Client: The target is an HTH merR-type domain-containing protein from Rhodococcus: MPRMPELWVNADEAARIVKRTPRTIRSWSTQRLINARNSPSGRQYEVSQLLAARDAARDRRQYGNWKPGPGRPPHPARPRIAELLAEGWSVLDIADHIGCTTSIVRTVQKELSHAD

The starting design is a 94-residue minibinder: SLEELADLVNDLIWEIDYSGVRSRYMLKRFWRFLEELGEFLDQMPENSEMDALLEEAEDTVEEAEEAAGEPPPEVSDEELEAKFDRAEAALAAQ

Computed backbone of the complex, before any changes:
Amino acid sequence: MPRMPELWVNADEAARIVKRTPRTIRSWSTQRLINARNSPSGRQYEVSQLLAARDAARDRRQYGNWKPGPGRPPHPARPRIAELLAEGWSVLDIADHIGCTTSIVRTVQKELSHAD
Amino acid sequence: SLEELADLVNDLIWEIDYSGVRSRYMLKRFWRFLEELGEFLDQMPENSEMDALLEEAEDTVEEAEEAAGEPPPEVSDEELEAKFDRAEAALAAQ
């Protein structure tokens, strides 16, 4: 595994690297998921920690985060979509049957394929 | 109110999840709104529920970018734009 040198970036640079808003970067720091340091140009965050936090967030979503943090509950159609996918229904047929978009069906399909 | 803003953001997330987003323009519009929401939250006391909602919305945009260009079956762009208009007005009123 290659060892990366430490690289410290500000919140805007961090946000671009991990494709999140600068607010979420600051929230990760408040939650102690990443470390921050102060510099004359402002608060900075270490890139390898940012990438780890992004990967951890993606893993939670990818493997069916059945206990989401505070906020809205999971989409109510997800269990039924998963059943229909397991029965071999096409994405389009499921969307028509449930009355939802193909986008949510594909999201569930992606979650199931990664769980394998 | 903050709860009213959260309800509008939740509605946008659900509409994008259910109806899909057909264009990069609408995804860019949502992302810009999320950036403004984040700046507003920086001026507020910490609220873990709003922070989780923001991160969920960011995930929604990421997933929708993978589906961009596929035909949405159920909600027109006009309906989604109206929901964005309401959310933006609510944020500005804060």
């Amino acid at each position: 595994m290659p060892r990366m040198p430490e690289l410290w970036v500000n919140a805007d640079e961090a946000a671009r690297i991990v494709k999140r808003t600068p607010r979420t970067i600051r929230s990760w720091s408040t939650q102690r998921l990443i470390n921050a340091r102060n510099s004359p140009s402002g608060r900075q965050y270490e890139v390898s920690q940012l990438l780890a936090a992004r990967d951890a967030a993606r893993d939670r979503r990818q493997y069916g985060n059945w206990k989401p943090g505070p906020g809205r509950p999971p989409h109510p159609a997800r269990p039924r979509i998963a059943e229909l996918l397991a029965e071999g229904w096409s994405v389009l047929d499921i969307a028509d049957h449930i009355g939802c978009t193909t986008s949510i069906v594909r999201t569930v399909q992606k979650e199931l394929s990664h769980a394998d | 109110s903050l709860e009213e803003l959260a309800d509008l953001v939740n509605d946008l997330i659900w509409e994008i999840d259910y109806s899909g987003v057909r264009s990069r323009y609408m995804l860019k519009r949502f992302w810009r709104f999320l950036e403004e929401l984040g700046e507003f939250l920086d001026q507020m006391p910490e609220n873990s529920e709003m922070d989780a909602l923001l991160e969920e919305a960011e995930d929604t945009v990421e997933e929708a970018e993978e589906a961009a260009g596929e035909p949405p079956p159920e909600v027109s762009d006009e309906e989604l734009e109206a929901k964005f208009d309401r959310a933006e007005a609510a944020l500005a009123a804060q």

Where does it sit?

Consultant: Its three helices meet an arginine-rich surface spanning target Lys19 to Trp28, Arg58 to Arg61, and a loop around Arg72. The structures and outcomes here are all model predictions, untested by experiment. Each mutant is compared with the parent, the best design so far.

Client: Take D42G with E56K. Binder Asp42 forms salt bridges with target Arg23 and Arg26, and Glu56 with Arg72.

Consultant: The mutant is predicted to bind worse, and has no reliable pose. Removing acids and adding a positive charge probably suits these arginines poorly.

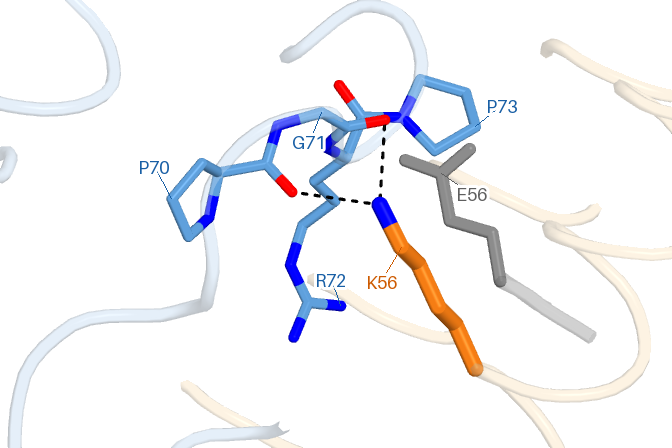
E56K near target Pro70 and Arg72, with the old side chain gray, the new one orange and target residues blue. Throughout, dashed lines are the polar contacts of just the one model drawn; the discussion ignores those that don't recur across predictions.

Client: What about D17E with D59G? Binder Asp17 pairs with target Arg72, while Asp59 pairs with Arg20 and rests against Arg61.

Consultant: Computed binding goes up sharply, making this the parent. Glu17 bridges target Arg61 and Arg72, Gly59 only grazes Arg61, and binder Glu56 gains a backbone-mediated hydrogen bond to Arg61. Removing Asp59 may free that arginine for other partners, though neither mutation can be credited alone.

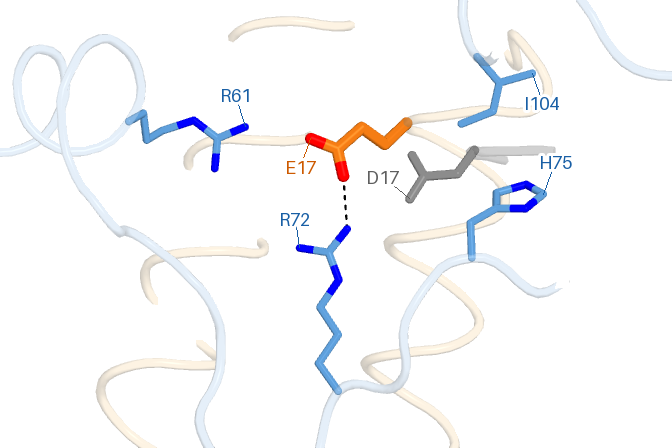
D17E with target Arg61 and Arg72.

Client: And W14Y with E55D? Binder Trp14 lies against target Pro73, Pro74 and His75. Glu55 touches target Thr24, hydrogen-bonds to Trp28 and pairs with Arg60.

Consultant: That is a poorer predicted binder. The pose moves, and Tyr14 meets target Arg72 and His75 but leaves the prolines. Asp55 adds a bridge to Arg20, while binder Glu58 stops packing against Thr24. Either loss could matter.

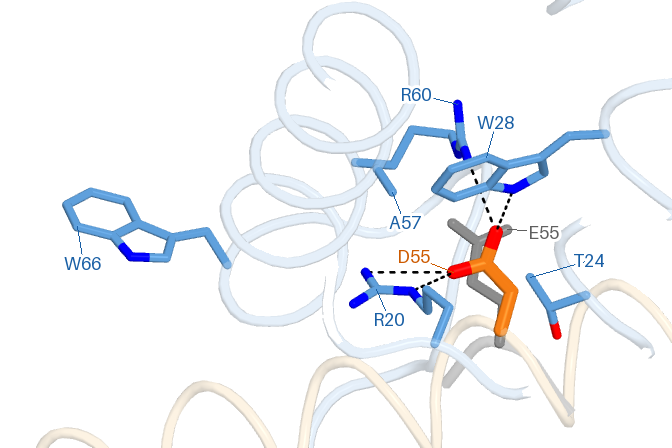
E55D among target Arg20, Thr24, Trp28 and Arg60.

Client: Suppose E55D comes with N10D. Binder Asn10 hydrogen-bonds to the backbone of target Gly71 and touches Arg72 and Pro73.

Consultant: The pair is expected to reduce affinity. In a shifted pose, Asp10 only brushes Arg72, and binder Glu58 again loses its packing on Thr24. Aspartate lacks asparagine's hydrogen-bond donor, which may loosen the hold on the loop.

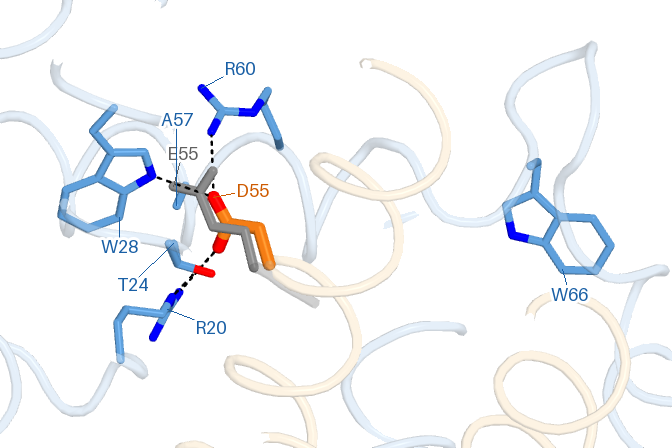
E55D with target Arg20, Trp28 and Arg60.

Client: How about Y18R? Binder Tyr18 touches target His75, Ile104 and Thr107, with a backbone hydrogen bond to Thr101.

Consultant: Predicted binding is essentially unchanged, and the parent stays. The binder repositions and Arg18 finds no lasting partner, so the tyrosine's contacts seem dispensable.

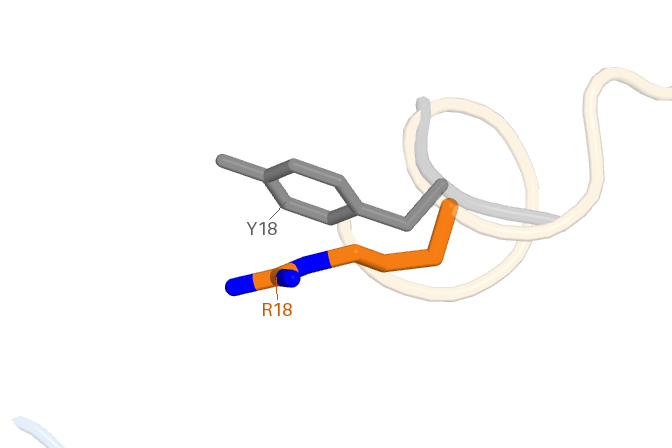
Y18R, with the old binder overlaid on the new pose and no target residue near enough to draw.

Client: Next is G59E with E63A. Binder Gly59 grazes target Arg61, and Glu63 forms a salt bridge with it.

Consultant: Computed binding goes down. Ala63 has no stable contact, Glu59 makes only glancing ones, and binder Glu17 and Glu56 lose their bonds to Arg61. The network around that arginine appears to matter, and an acid at 59 is no evident substitute.

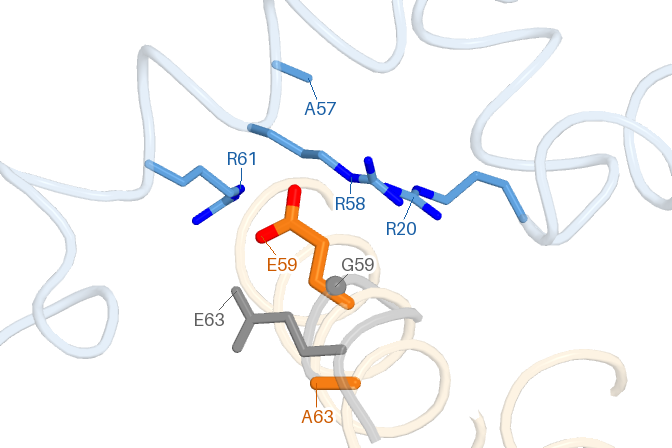
G59E and E63A near target Arg20 and Arg61, with the old binder overlaid on the new pose.

Client: What of E55D with E58M? Besides Glu55's hold on target Trp28 and Arg60, binder Glu58 lies against Arg20 and hydrogen-bonds to Thr21 and Thr24.

Consultant: This one is predicted to bind far worse, and no trustworthy pose emerges. Methionine cannot reproduce the carboxylate's hydrogen bonds, a plausible cause, although Asp55 may contribute.

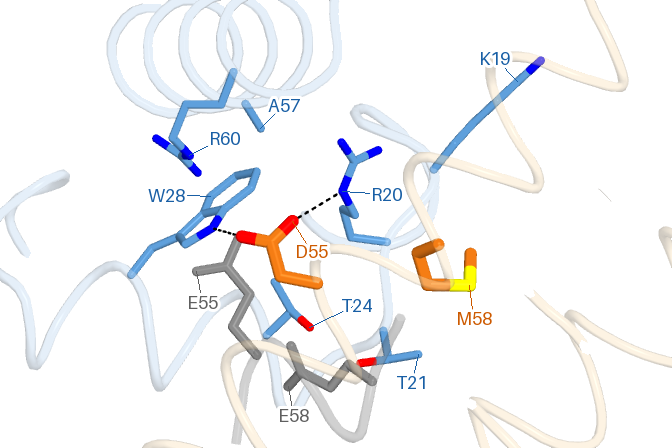
E55D and E58M near target Thr21, Thr24, Trp28 and Arg60.

Client: Then E55L with E62M? Binder Glu55 bonds to target Trp28 and Arg60, and Glu62 pairs with Arg20 and Arg58.

Consultant: These mutations give a poorer predicted binder. Leu55 rests against target Arg20 and Trp28, and Met62 against Lys19 and Arg20. Nonpolar packing apparently cannot replace the lost charge pairs, even with new bridges elsewhere.

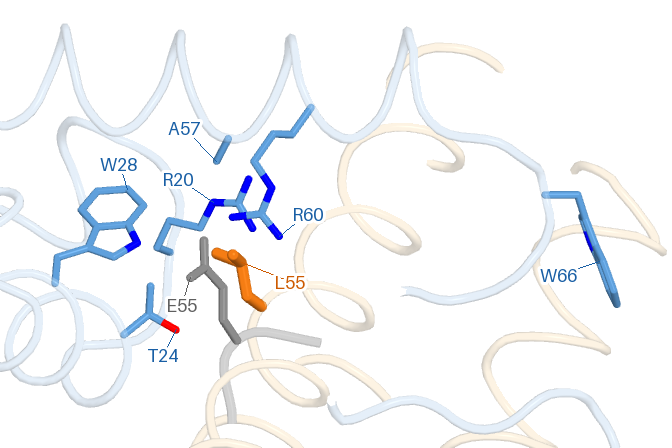
E55L among target Arg20, Trp28 and Arg60.

Client: Consider E35R with D42F. Binder Glu35 skims target Thr21, and Asp42 bridges Arg23 and Arg26.

Consultant: Computed binding goes down steeply. The pose changes, Arg35 still only skims Thr21, and Phe42 lies across target Pro22, Arg23 and Arg26. Losing the salt bridges is a likely cause, perhaps compounded by the added positive charge.

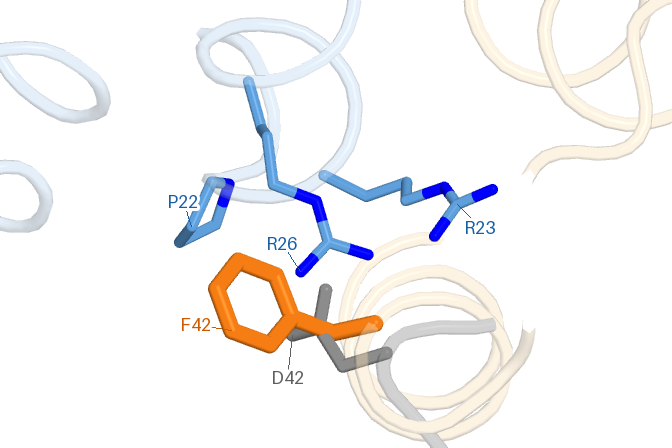
D42F with target Pro22, Arg23 and Arg26, with the old binder overlaid on the new pose.

Client: And E49K with D51N? Binder Glu49 hardly reaches target Pro70, and Asp51 pairs with Arg23.

Consultant: Together they are expected to reduce affinity. Lys49 has no settled contact, and Asn51 keeps only a hydrogen bond to Arg23. Both make the binder less negative, probably a drawback on this basic surface.

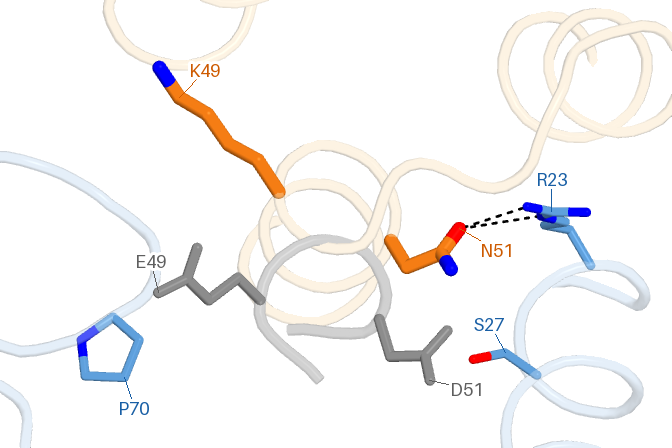
D51N and E49K with target Arg23, Ser27 and Pro70.

Client: What about S19L with D51T? Binder Ser19 brushes target Thr101, and Asp51 has that Arg23 bridge.

Consultant: The mutant is predicted to bind worse. Leu19 remains marginal, and Thr51 offers Arg23 a neutral hydrogen bond. Binder Leu41 also loses target Arg23, and Glu55 loses Trp28. Charge at 51 seems useful, though neither replacement is seen alone.

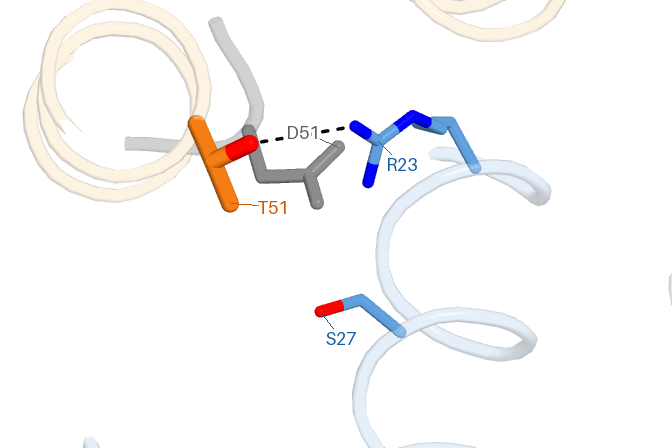
D51T beside target Arg23 and Ser27.

Client: How does I13F fare? Binder Ile13 makes slight contact with target Arg72.

Consultant: It is a poorer predicted binder. Phe13 packs against Arg72, but the pose moves and binder Asn10 loses its packing there. The larger ring may simply displace an existing contact.

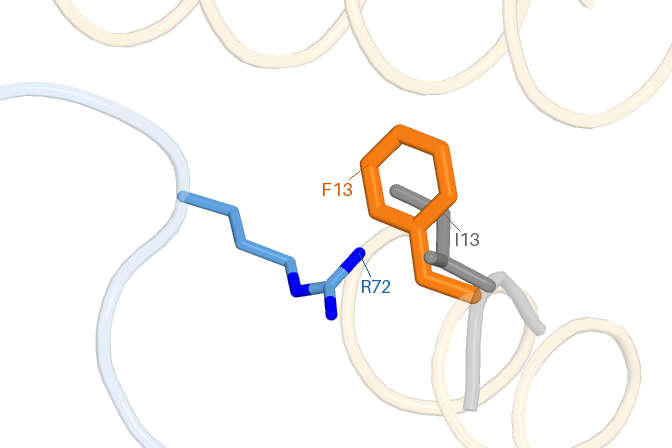
I13F beside target Arg72, with the old binder overlaid on the new pose.

Client: Now L54S with E56M. Binder Leu54 leans on target Arg23. Glu56 touches Trp66, pairs with Arg72 and has the backbone bond to Arg61.

Consultant: Computed binding goes down. The binder shifts and Ser54 loses contact, while Met56 lies against target Arg61 and Trp66 without the Arg72 bridge. Serine is probably too small to cover Arg23, but the effects cannot be separated.

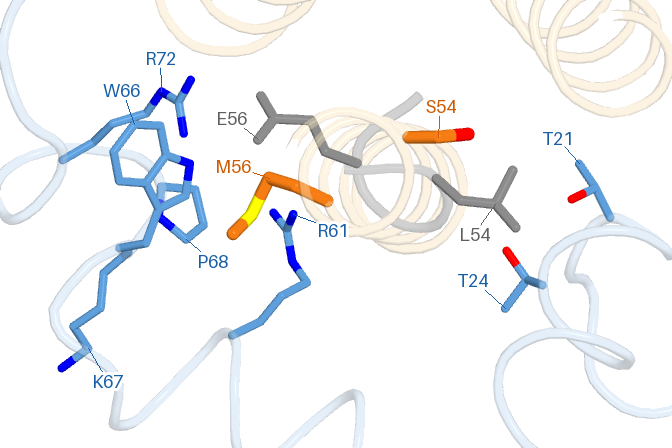
E56M and L54S with target Thr21, Arg61, Trp66 and Arg72.

Client: What about E17D with E58S? Binder Glu17 bridges target Arg61 and Arg72, and Glu58 hydrogen-bonds to Thr21 and Thr24.

Consultant: This mutant is predicted to bind much worse. In an altered pose, Asp17 keeps both bridges, whereas Ser58 merely touches target Arg20. That points toward position 58, where serine is presumably too short to reach the threonines.

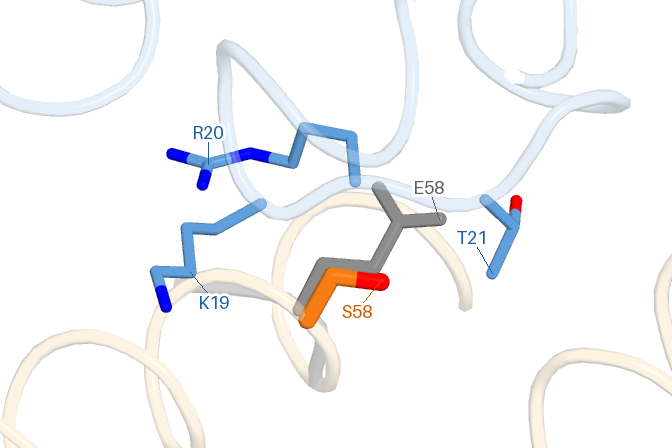
E58S near target Lys19, Arg20 and Thr21, with the old binder overlaid on the new pose.

Client: And E62H with E63I? Binder Glu62 pairs with target Arg20 and Arg58, and Glu63 with Arg61.

Consultant: The combination is expected to reduce affinity. His62 hydrogen-bonds to the backbone of target Lys19, and Ile63 rests on Arg61. These contacts likely fall short of the salt bridges they replace.

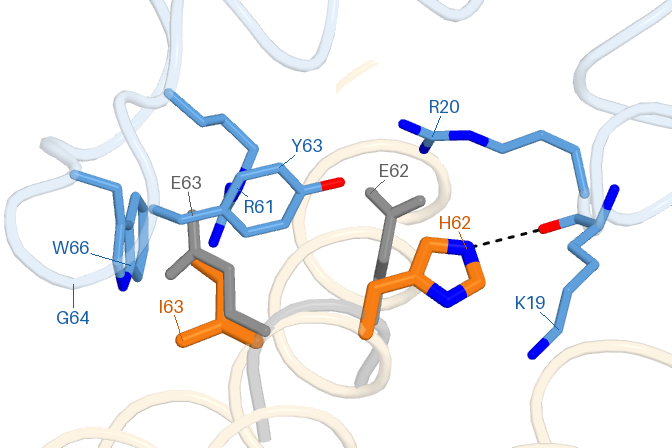
E62H and E63I near target Lys19, Arg20 and Arg61, with the old binder overlaid on the new pose.

Client: What does E55D do alone, given binder Glu55's contacts with target Thr24, Trp28 and Arg60?

Consultant: It yields a poorer predicted binder. Asp55 keeps those partners and adds target Arg20, yet binder Glu58 once more loses its packing on Thr24. The shorter side chain may subtly misalign the helix, though the contacts give no firm explanation.

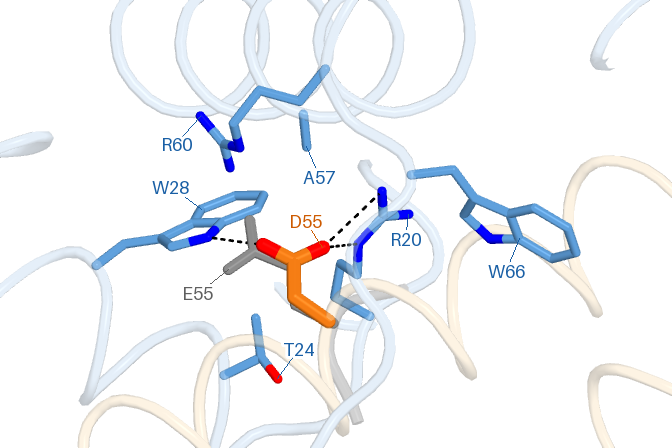
E55D with target Arg20, Thr24, Trp28 and Arg60.

Client: And E56Y? Binder Glu56 touches target Trp66, pairs with Arg72 and has a backbone bond to Arg61.

Consultant: The mutant is predicted to bind better and becomes the parent. Tyr56 keeps the backbone bond and packs against target Arg61, Trp66 and Pro68, while binder Ala52 gains Trp66. The ring, reaching a proline that Met56 does not, plausibly outweighs the Arg72 bridges lost at binder positions 17 and 56.

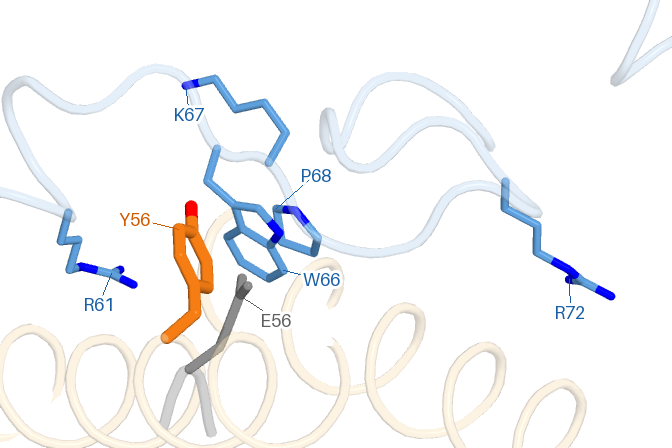
E56Y among target Arg61, Trp66, Pro68 and Arg72.

Client: Which design is best overall?

Consultant: The one carrying D17E, E56Y and D59G, a far better predicted binder than the start, with a confidently modelled interface: SLEELADLVNDLIWEIEYSGVRSRYMLKRFWRFLEELGEFLDQMPENSEMDALLEYAEGTVEEAEEAAGEPPPEVSDEELEAKFDRAEAALAAQ

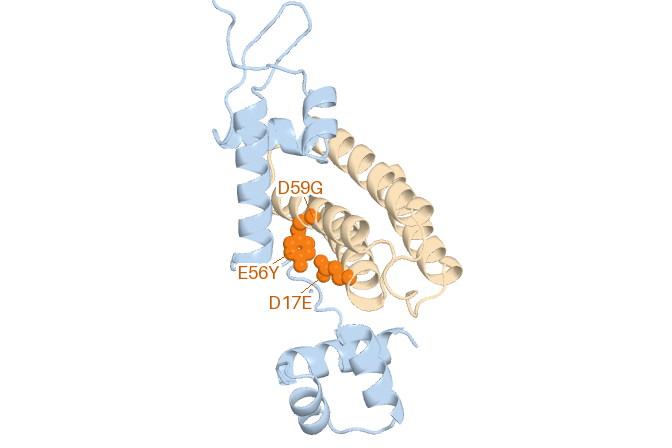
The final complex, with the target pale blue, the binder pale orange and side chains differing from the start as orange spheres.

Client: So what does this target want?

Consultant: The predictions favor acids facing its arginines: binder Asp42 and Asp51 at target Arg23, with Asp42 also reaching Arg26; Glu55 at Arg60 and Trp28; Glu62 at Arg20 and Arg58; and Glu17 and Glu63 at Arg61. Binder Glu58 looks especially important for its hydrogen bonds to target Thr21 and Thr24. Much of this rests on paired mutations, so individual contributions are uncertain.

They also favor binder Tyr56 against target Trp66 and Pro68, glycine at 59 alongside Glu17, and retaining Trp14 and Leu54 for packing. They disfavor neutralizing the interface acids listed above, shortening Glu55, putting phenylalanine at 13, and swapping acids for bases near this positive surface.